# Mutating a minibinder against ribosomal protein bS6

The target is small ribosomal subunit protein bS6 from Chloroflexota.

Target sequence: MREYEMTFIITPDLEQEQIDATIEEVQKLVVSQGGQVSKTDVWGRRRLAYPIRKKREGYYVVMQMQLPPEALKELDHSLKLNESILRYLIVRTDK

Starting binder sequence: GELEKLFKEALEELKKEYGDIAEKMVKMFRENEDRIIINILSVKSKEELKKTILFFYAVYDPEFRENQ

Folding the sequences together gives this model.
């Protein structure tokens, strides 16, 4: 198991219930890959440093998680397919 | 290498758009490069690298982080 921090931006076009469902979906995805989520930190709506899909803001979520390194490829693949997620970044934190 | 060329090109564009702060953006990204999952993100172009650098800076800039 390695420790990671994932930051993802949810499209601002969604209602709060859909945003919450997307966060839960990502948590379940991490668990389905054999990992666990130790902290979910919701930063909320923020202006983007640059437009993504013509959006100038997004809903920022920061998630502390543990995963086997071999699960990252499938996690990345699944996140790319999620139309509600504008962009994401995964950084290893246990160096 | 090919990745180094992409970094140079991304820096040039970031300088045009953001001025001197672009050096700090790229420096911060490069100092943490070994922890960033670049191969998972499938960086294929200067544009994607530039966006990734901006995203990393926006999330991990100490002022931005501490005000959360």
């Amino acid at each position: 198991m390695r420790e990671y921090e994932m930051t993802f931006i949810i499209t601002p076009d969604l209602e709060q219930e859909q945003i919450d469902a997307t966060i839960e979906e990502v948590q379940k995805l991490v668990v389905s890959q054999g990992g666990q989520v130790s902290k979910t930190d919701v930063w909320g709506r923020r202006r983007l440093a640059y437009p993504i899909r013509k959006k100038r803001e997004g809903y920022y979520v920061v998630m502390q998680m543990q995963l086997p390194p071999e699960a990252l490829k499938e996690l990345d693949h699944s996140l790319k397919l999620n139309e509600s997620i504008l962009r994401y970044l995964i950084v290893r934190t246990d160096k | 290498g090919e990745l180094e060329k992409l970094f140079k090109e991304a820096l040039e564009e970031l300088k045009k758009e953001y001025g001197d702060i672009a050096e700090k953006m790229v420096k911060m990204f490069r100092e943490n490069e070994d922890r960033i999952i670049i191969n998972i993100l499938s960086v294929k172009s200067k544009e994607e690298l530039k966006k990734t650098i901006l995203f990393f800076y926006a999330v991990y800039d100490p002022e931005f982080r501490e005000n959360q």

All structures and effects on binding described here are computed predictions, not laboratory measurements.

## Phenylalanine 55 to tryptophan, phenylalanine 64 to isoleucine

This candidate ranks lower than the starting design, which remains the reference. The binder's Phe55 packs against target Thr7, Ile9, Arg87, Tyr88 and Leu89, and its Phe64 against target Trp43 and Arg46. The mutant cannot be placed reliably. Tryptophan may crowd the first patch, or isoleucine cover the second poorly.

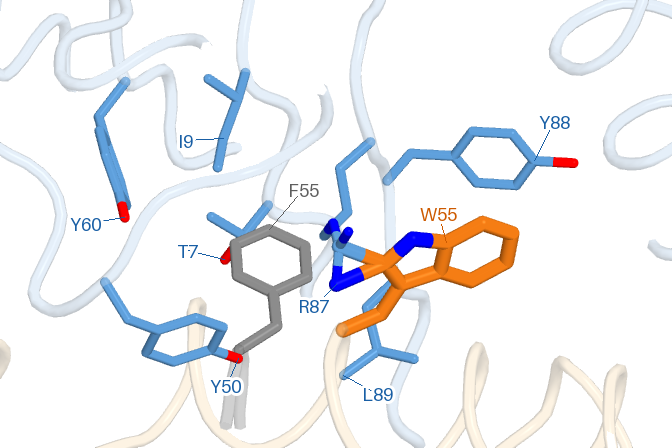
Phenylalanine 55 to tryptophan near target Thr7, Ile9 and Leu89, with the old side chain gray, the new orange and target residues blue. Only one of the repeated predictions is pictured each time, with dashes for its possible hydrogen bonds; the text follows the consensus of the predictions, so the two can differ.

## Lysine 51 to methionine, phenylalanine 56 to leucine

The pair ranks lower. Binder Lys51 lies against target Tyr50 and makes a backbone hydrogen bond to it, whereas methionine touches target Arg87 instead. Leucine retains Phe56's contact with target Leu89, but binder Tyr18 loses its hydrogen bond to target Ala49. Either mutation could be responsible.

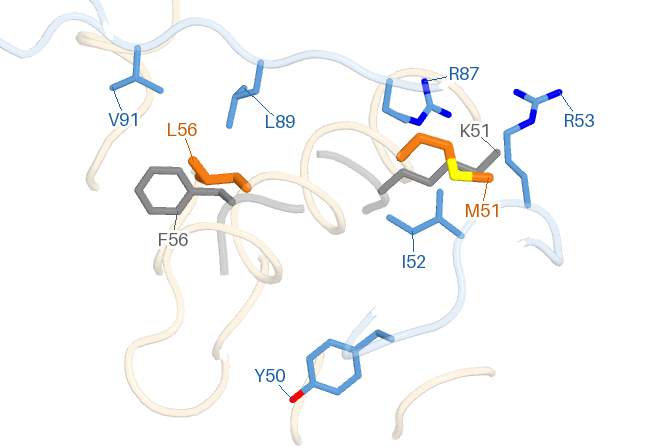
Lysine 51 to methionine and phenylalanine 56 to leucine, with target Tyr50, Arg87 and Leu89.

## Glutamate 48 to arginine, glutamine 68 to aspartate

Together these rank below the reference. Binder Glu48 forms a salt bridge with target Arg87, while binder Gln68 rests on target Trp43 and hydrogen-bonds to Arg46. Neither replacement holds a lasting contact, plausibly because arginine repels Arg87 and aspartate has too little reach.

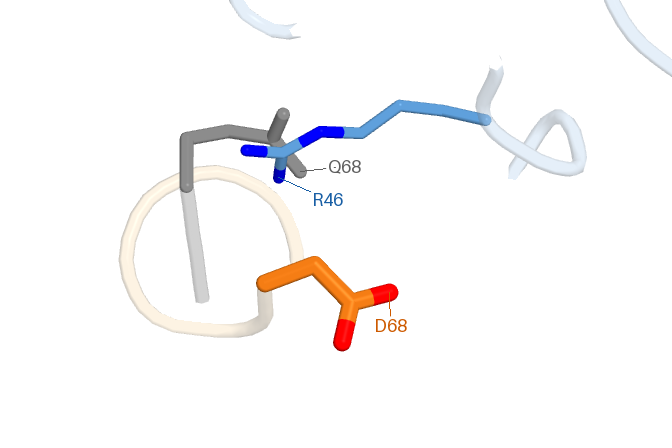
Glutamine 68 to aspartate near target Arg46, with the old binder laid onto the new pose.

## Arginine 65 to lysine

The ranking hardly moves, and arginine stays. Lysine preserves the binder's contact here with target Trp43 but gives up the salt bridge to target Glu5, which therefore seems dispensable.

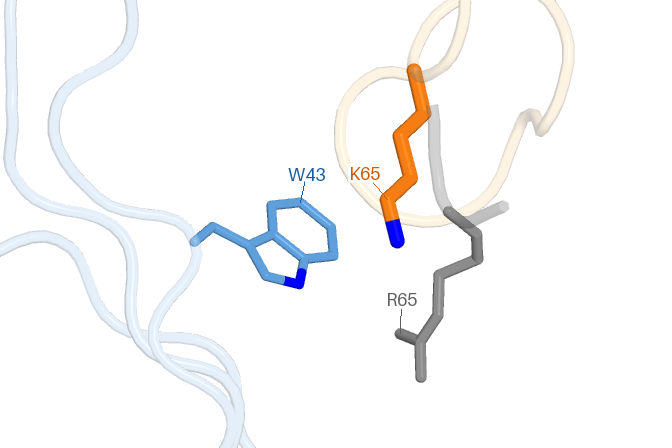
Arginine 65 to lysine beside target Trp43, with the old binder laid onto the new pose.

## Phenylalanine 55 to asparagine, tyrosine 60 to asparagine

This candidate ranks far lower, with no dependable placement. Besides Phe55's broad packing, the binder gives up Tyr60, which hydrogen-bonds to target Glu5 and covers Val91. Small polar amides are probably poor substitutes for rings on these largely nonpolar strand surfaces.

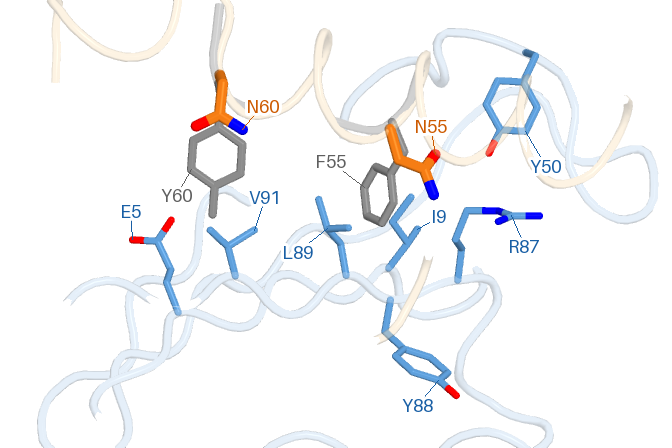
Phenylalanine 55 and tyrosine 60 to asparagine, laid onto the earlier pose near target Glu5, Ile9 and Leu89.

## Asparagine 39 to methionine, phenylalanine 55 to methionine

The double mutant ranks higher and becomes the reference. Binder Met55 reaches the same target residues as phenylalanine, and its flexible, nonpolar chain may fit them more easily. Binder position 39 has no persistent contact before or after, though nearby Leu41 now meets target Leu72. Neither mutation can be credited alone.

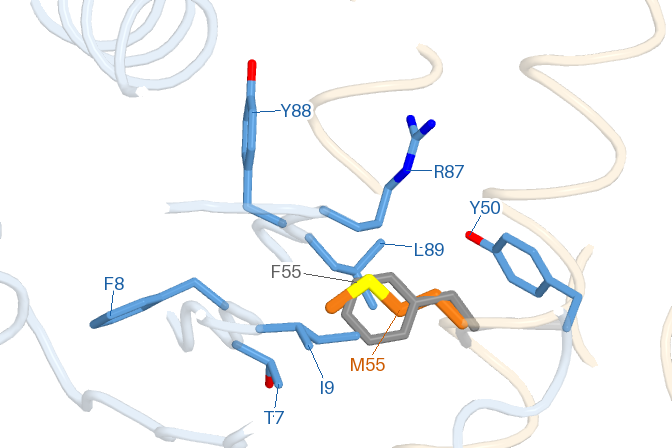
Phenylalanine 55 to methionine among target Thr7, Ile9, Arg87, Tyr88 and Leu89.

## Lysine 51 to valine, tyrosine 60 to phenylalanine

These mutations rank far lower and leave the binder's position uncertain. Phenylalanine lacks the hydroxyl that binder Tyr60 offers target Glu5, and valine lacks the length with which binder Lys51 spans target Tyr50 and Arg87. Both losses may matter.

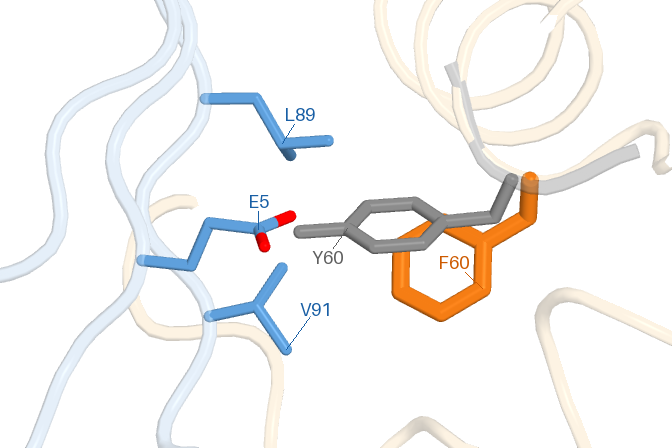
Tyrosine 60 to phenylalanine near target Glu5, Leu89 and Val91.

## Isoleucine 36 to leucine

Leucine ranks higher and is carried forward. Like isoleucine, it only grazes target Leu89, Ile90 and Val91, but its neighbors in the binder's second helix rearrange. Ile37 loses its target contacts, including a backbone hydrogen bond to Ile90. Binder Ile38 now packs against target Leu72 and Ile90, and binder Asp34 gains a backbone hydrogen bond to target Arg92. The benefit appears indirect, through a reseating of this segment.

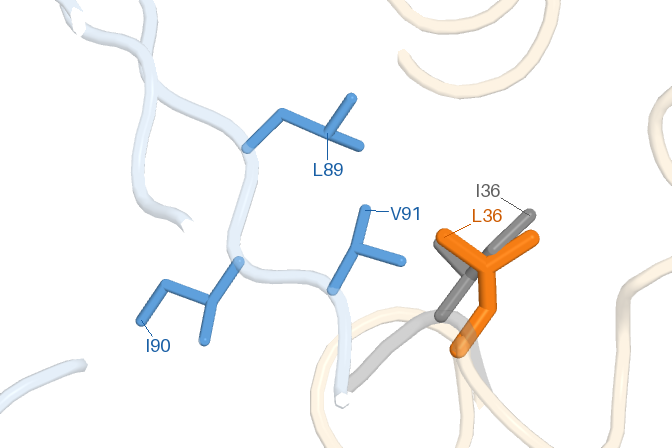
Isoleucine 36 to leucine beside target Leu89, Ile90 and Val91.

## Isoleucine 38 to proline

With proline, the candidate ranks lower. Binder residue 38 still touches target Leu72 but no longer Ile90. The compact ring probably fills less of the space between them and may also distort the helix.

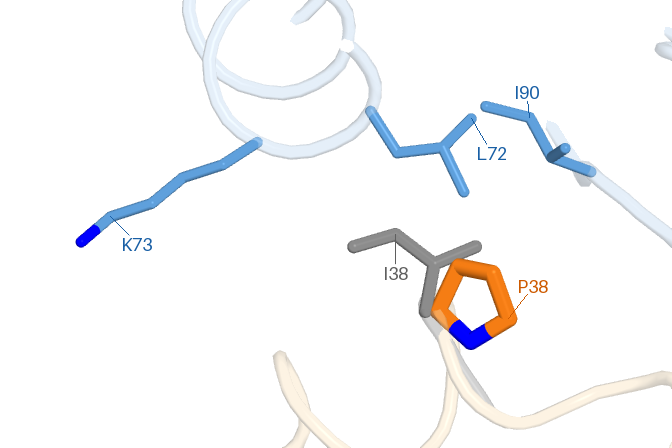
Isoleucine 38 to proline near target Leu72, Lys73 and Ile90.

## Serine 42 to lysine, lysine 51 to glutamate

This combination ranks lower. Binder Glu51 turns a like-charge encounter with target Arg87 into a salt bridge, but leaves target Tyr50. Binder Ser42 brushes target Asp76 and Lys80, whereas lysine finds no stable partner. Binder Met39 also loses a contact it has acquired with target Tyr88.

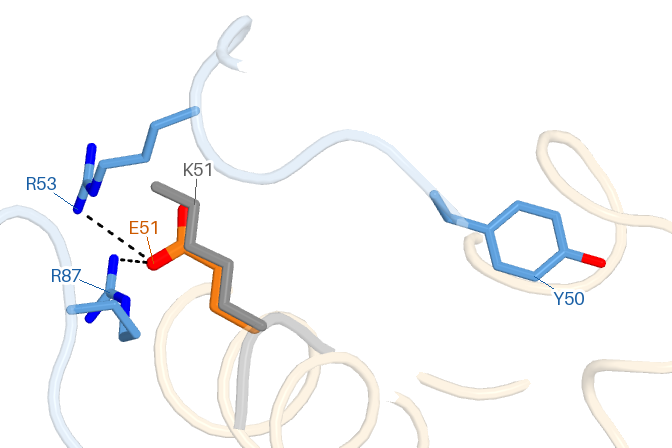
Lysine 51 to glutamate with target Tyr50, Arg53 and Arg87.

## Lysine 51 to glutamate

Alone, this mutation ranks about level with the reference and is not adopted. Binder Glu51 forms the salt bridge to target Arg87, along with packing and a backbone hydrogen bond to target Tyr50, so matching the charges brings no evident gain. The preceding drop therefore probably involves Lys42, perhaps too large or too positive beside target Lys80.

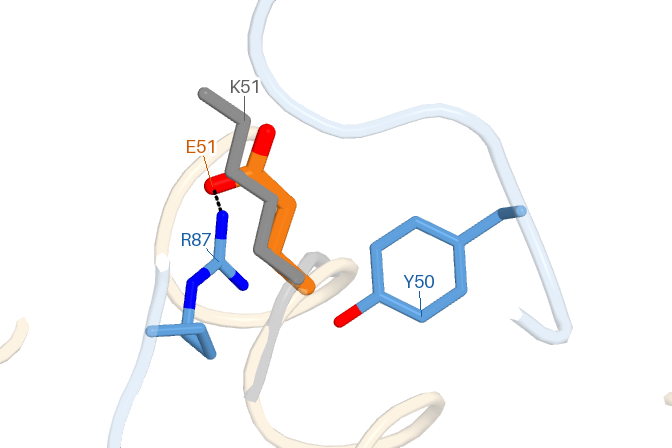
Lysine 51 to glutamate beside target Tyr50 and Arg87.

## Phenylalanine 56 to methionine

Methionine here ranks far lower. Binder Phe56 covers target Leu89 and Val91, and without it no convincing complex emerges. A rigid, flat ring seems to supply support that a flexible chain cannot, consistent with the earlier decline of the candidate carrying Leu56.

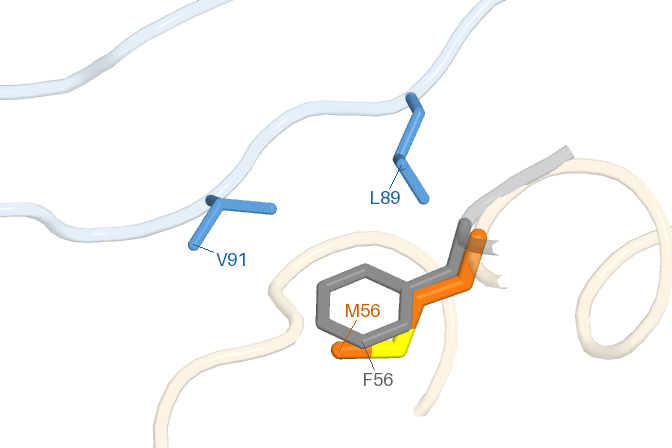
Phenylalanine 56 to methionine near target Leu89 and Val91.

## Arginine 35 to isoleucine, lysine 51 to isoleucine

The candidate ranks far below the reference. Binder Ile35 keeps arginine's packing and backbone hydrogen bond with target Arg92 but loses Val91, and binder Ile38 slips off target Ile90. Binder Ile51 touches both target Tyr50 and Arg87. These modest shifts do not explain so large a drop.

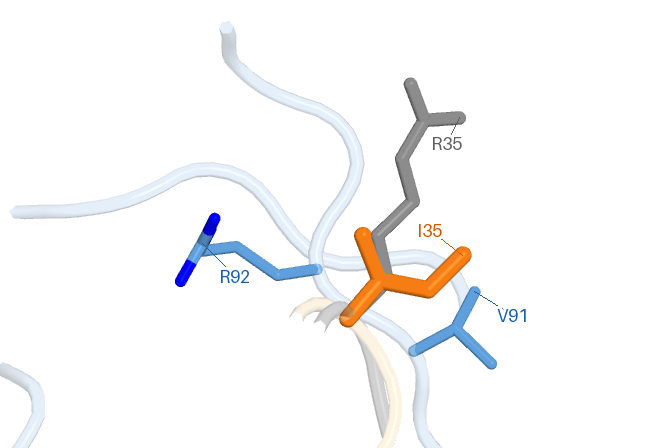
Arginine 35 to isoleucine beside target Val91 and Arg92.

## Tyrosine 18 to glutamine, arginine 65 to proline

The ranking is essentially unchanged, and the reference stands. The binder loses Tyr18's packing against target Tyr50 and Pro51, and Arg65's against target Trp43. A hydrogen bond to target Arg46 passes from binder Gln68 to Asn67. Both mutated positions appear peripheral.

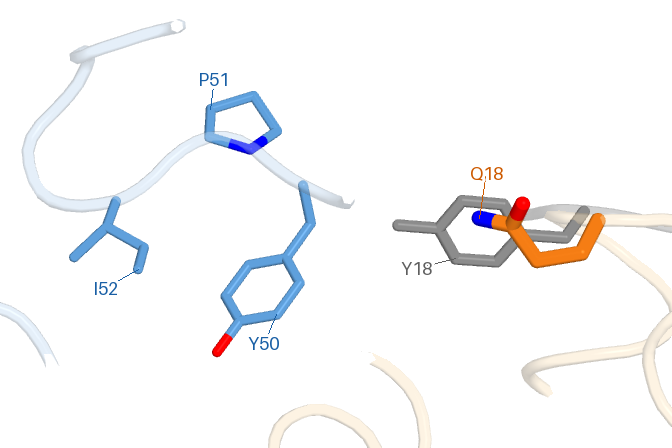
Tyrosine 18 to glutamine near target Tyr50, Pro51 and Ile52.

## Lysine 51 to asparagine, tyrosine 60 to arginine

This pair ranks far lower, and its placement is unreliable. Asparagine shortens the binder side chain that lies on target Tyr50. Arginine could in principle pair with target Glu5, but puts a charge where binder Tyr60 covers target Leu89 and Val91. The two effects cannot be separated.

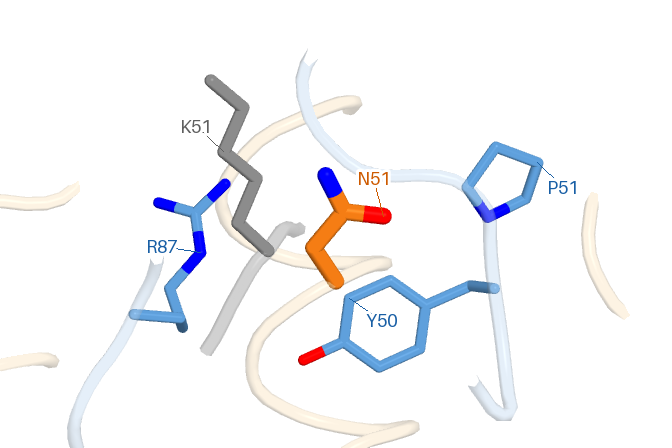
Lysine 51 to asparagine near target Tyr50, Pro51 and Arg87.

## Isoleucine 21 to glutamate, isoleucine 37 to arginine

The candidate ranks higher, and both mutations are kept. Neither binder position holds a regular target contact before or after. Elsewhere, binder Ser42 and Asn67 gain backbone hydrogen bonds to target Lys80 and Arg46 respectively, and binder Gln68 hydrogen-bonds to target Trp43, while Asp34's bond to target Arg92 disappears. Charged side chains may suit these positions better than nonpolar ones, but the contacts establish no direct cause.

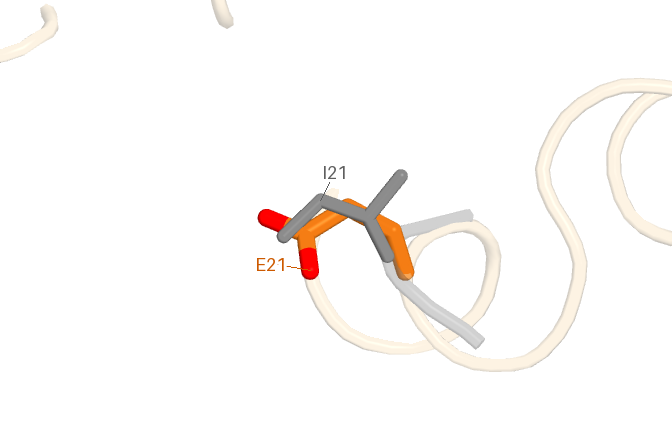
Isoleucine 21 to glutamate, with no target residue close enough to be drawn.

## The resulting design

The best design carries Glu21, Leu36, Arg37, Met39 and Met55. It ranks far higher than the start, with a confidently predicted interface.

Final binder sequence: GELEKLFKEALEELKKEYGDEAEKMVKMFRENEDRLRIMILSVKSKEELKKTILMFYAVYDPEFRENQ

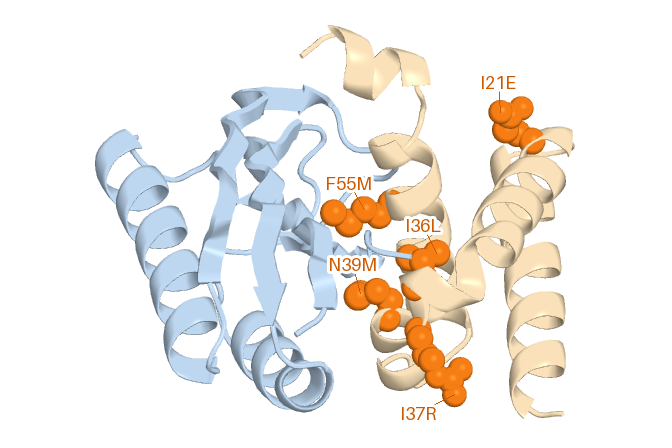
The final complex, with the target pale blue, the binder pale orange and side chains that differ from the start as orange spheres.

## What the target asks of a binder

The predictions favor nonpolar coverage of the target's strands around Thr7, Ile9, Leu89 and Val91. The binder's third helix supplies it through a flexible Met55, an aromatic Phe56, a compact Val59 and Tyr60, whose hydroxyl can also reach target Glu5. Every candidate that replaces binder Tyr60 ranks far lower, although each carries a second mutation.

In the binder's second helix, the predictions favor Leu36 and a branched, nonpolar Ile38 against target Leu72 and Ile90. Binder Met39 ends up on target Tyr88, Leu89 and Ile90, and the backbone of binder Arg35 pairs with target Arg92. Toward the edges, binder Phe64 and Gln68 meet target Trp43 and Arg46, and binder position 51 accepts lysine or glutamate beside target Tyr50. Binder positions 18 and 65 appear tolerant, and 21 and 37 can carry charge.

The clearest mutations to avoid in the binder are methionine at 56 and proline at 38. Lysine at 42, tryptophan or asparagine at 55, and nonpolar residues at 51 are suspect, though tested only in pairs. Predicted binding seems to depend more on well-seated nonpolar packing than on the salt bridges at binder positions 51 and 65.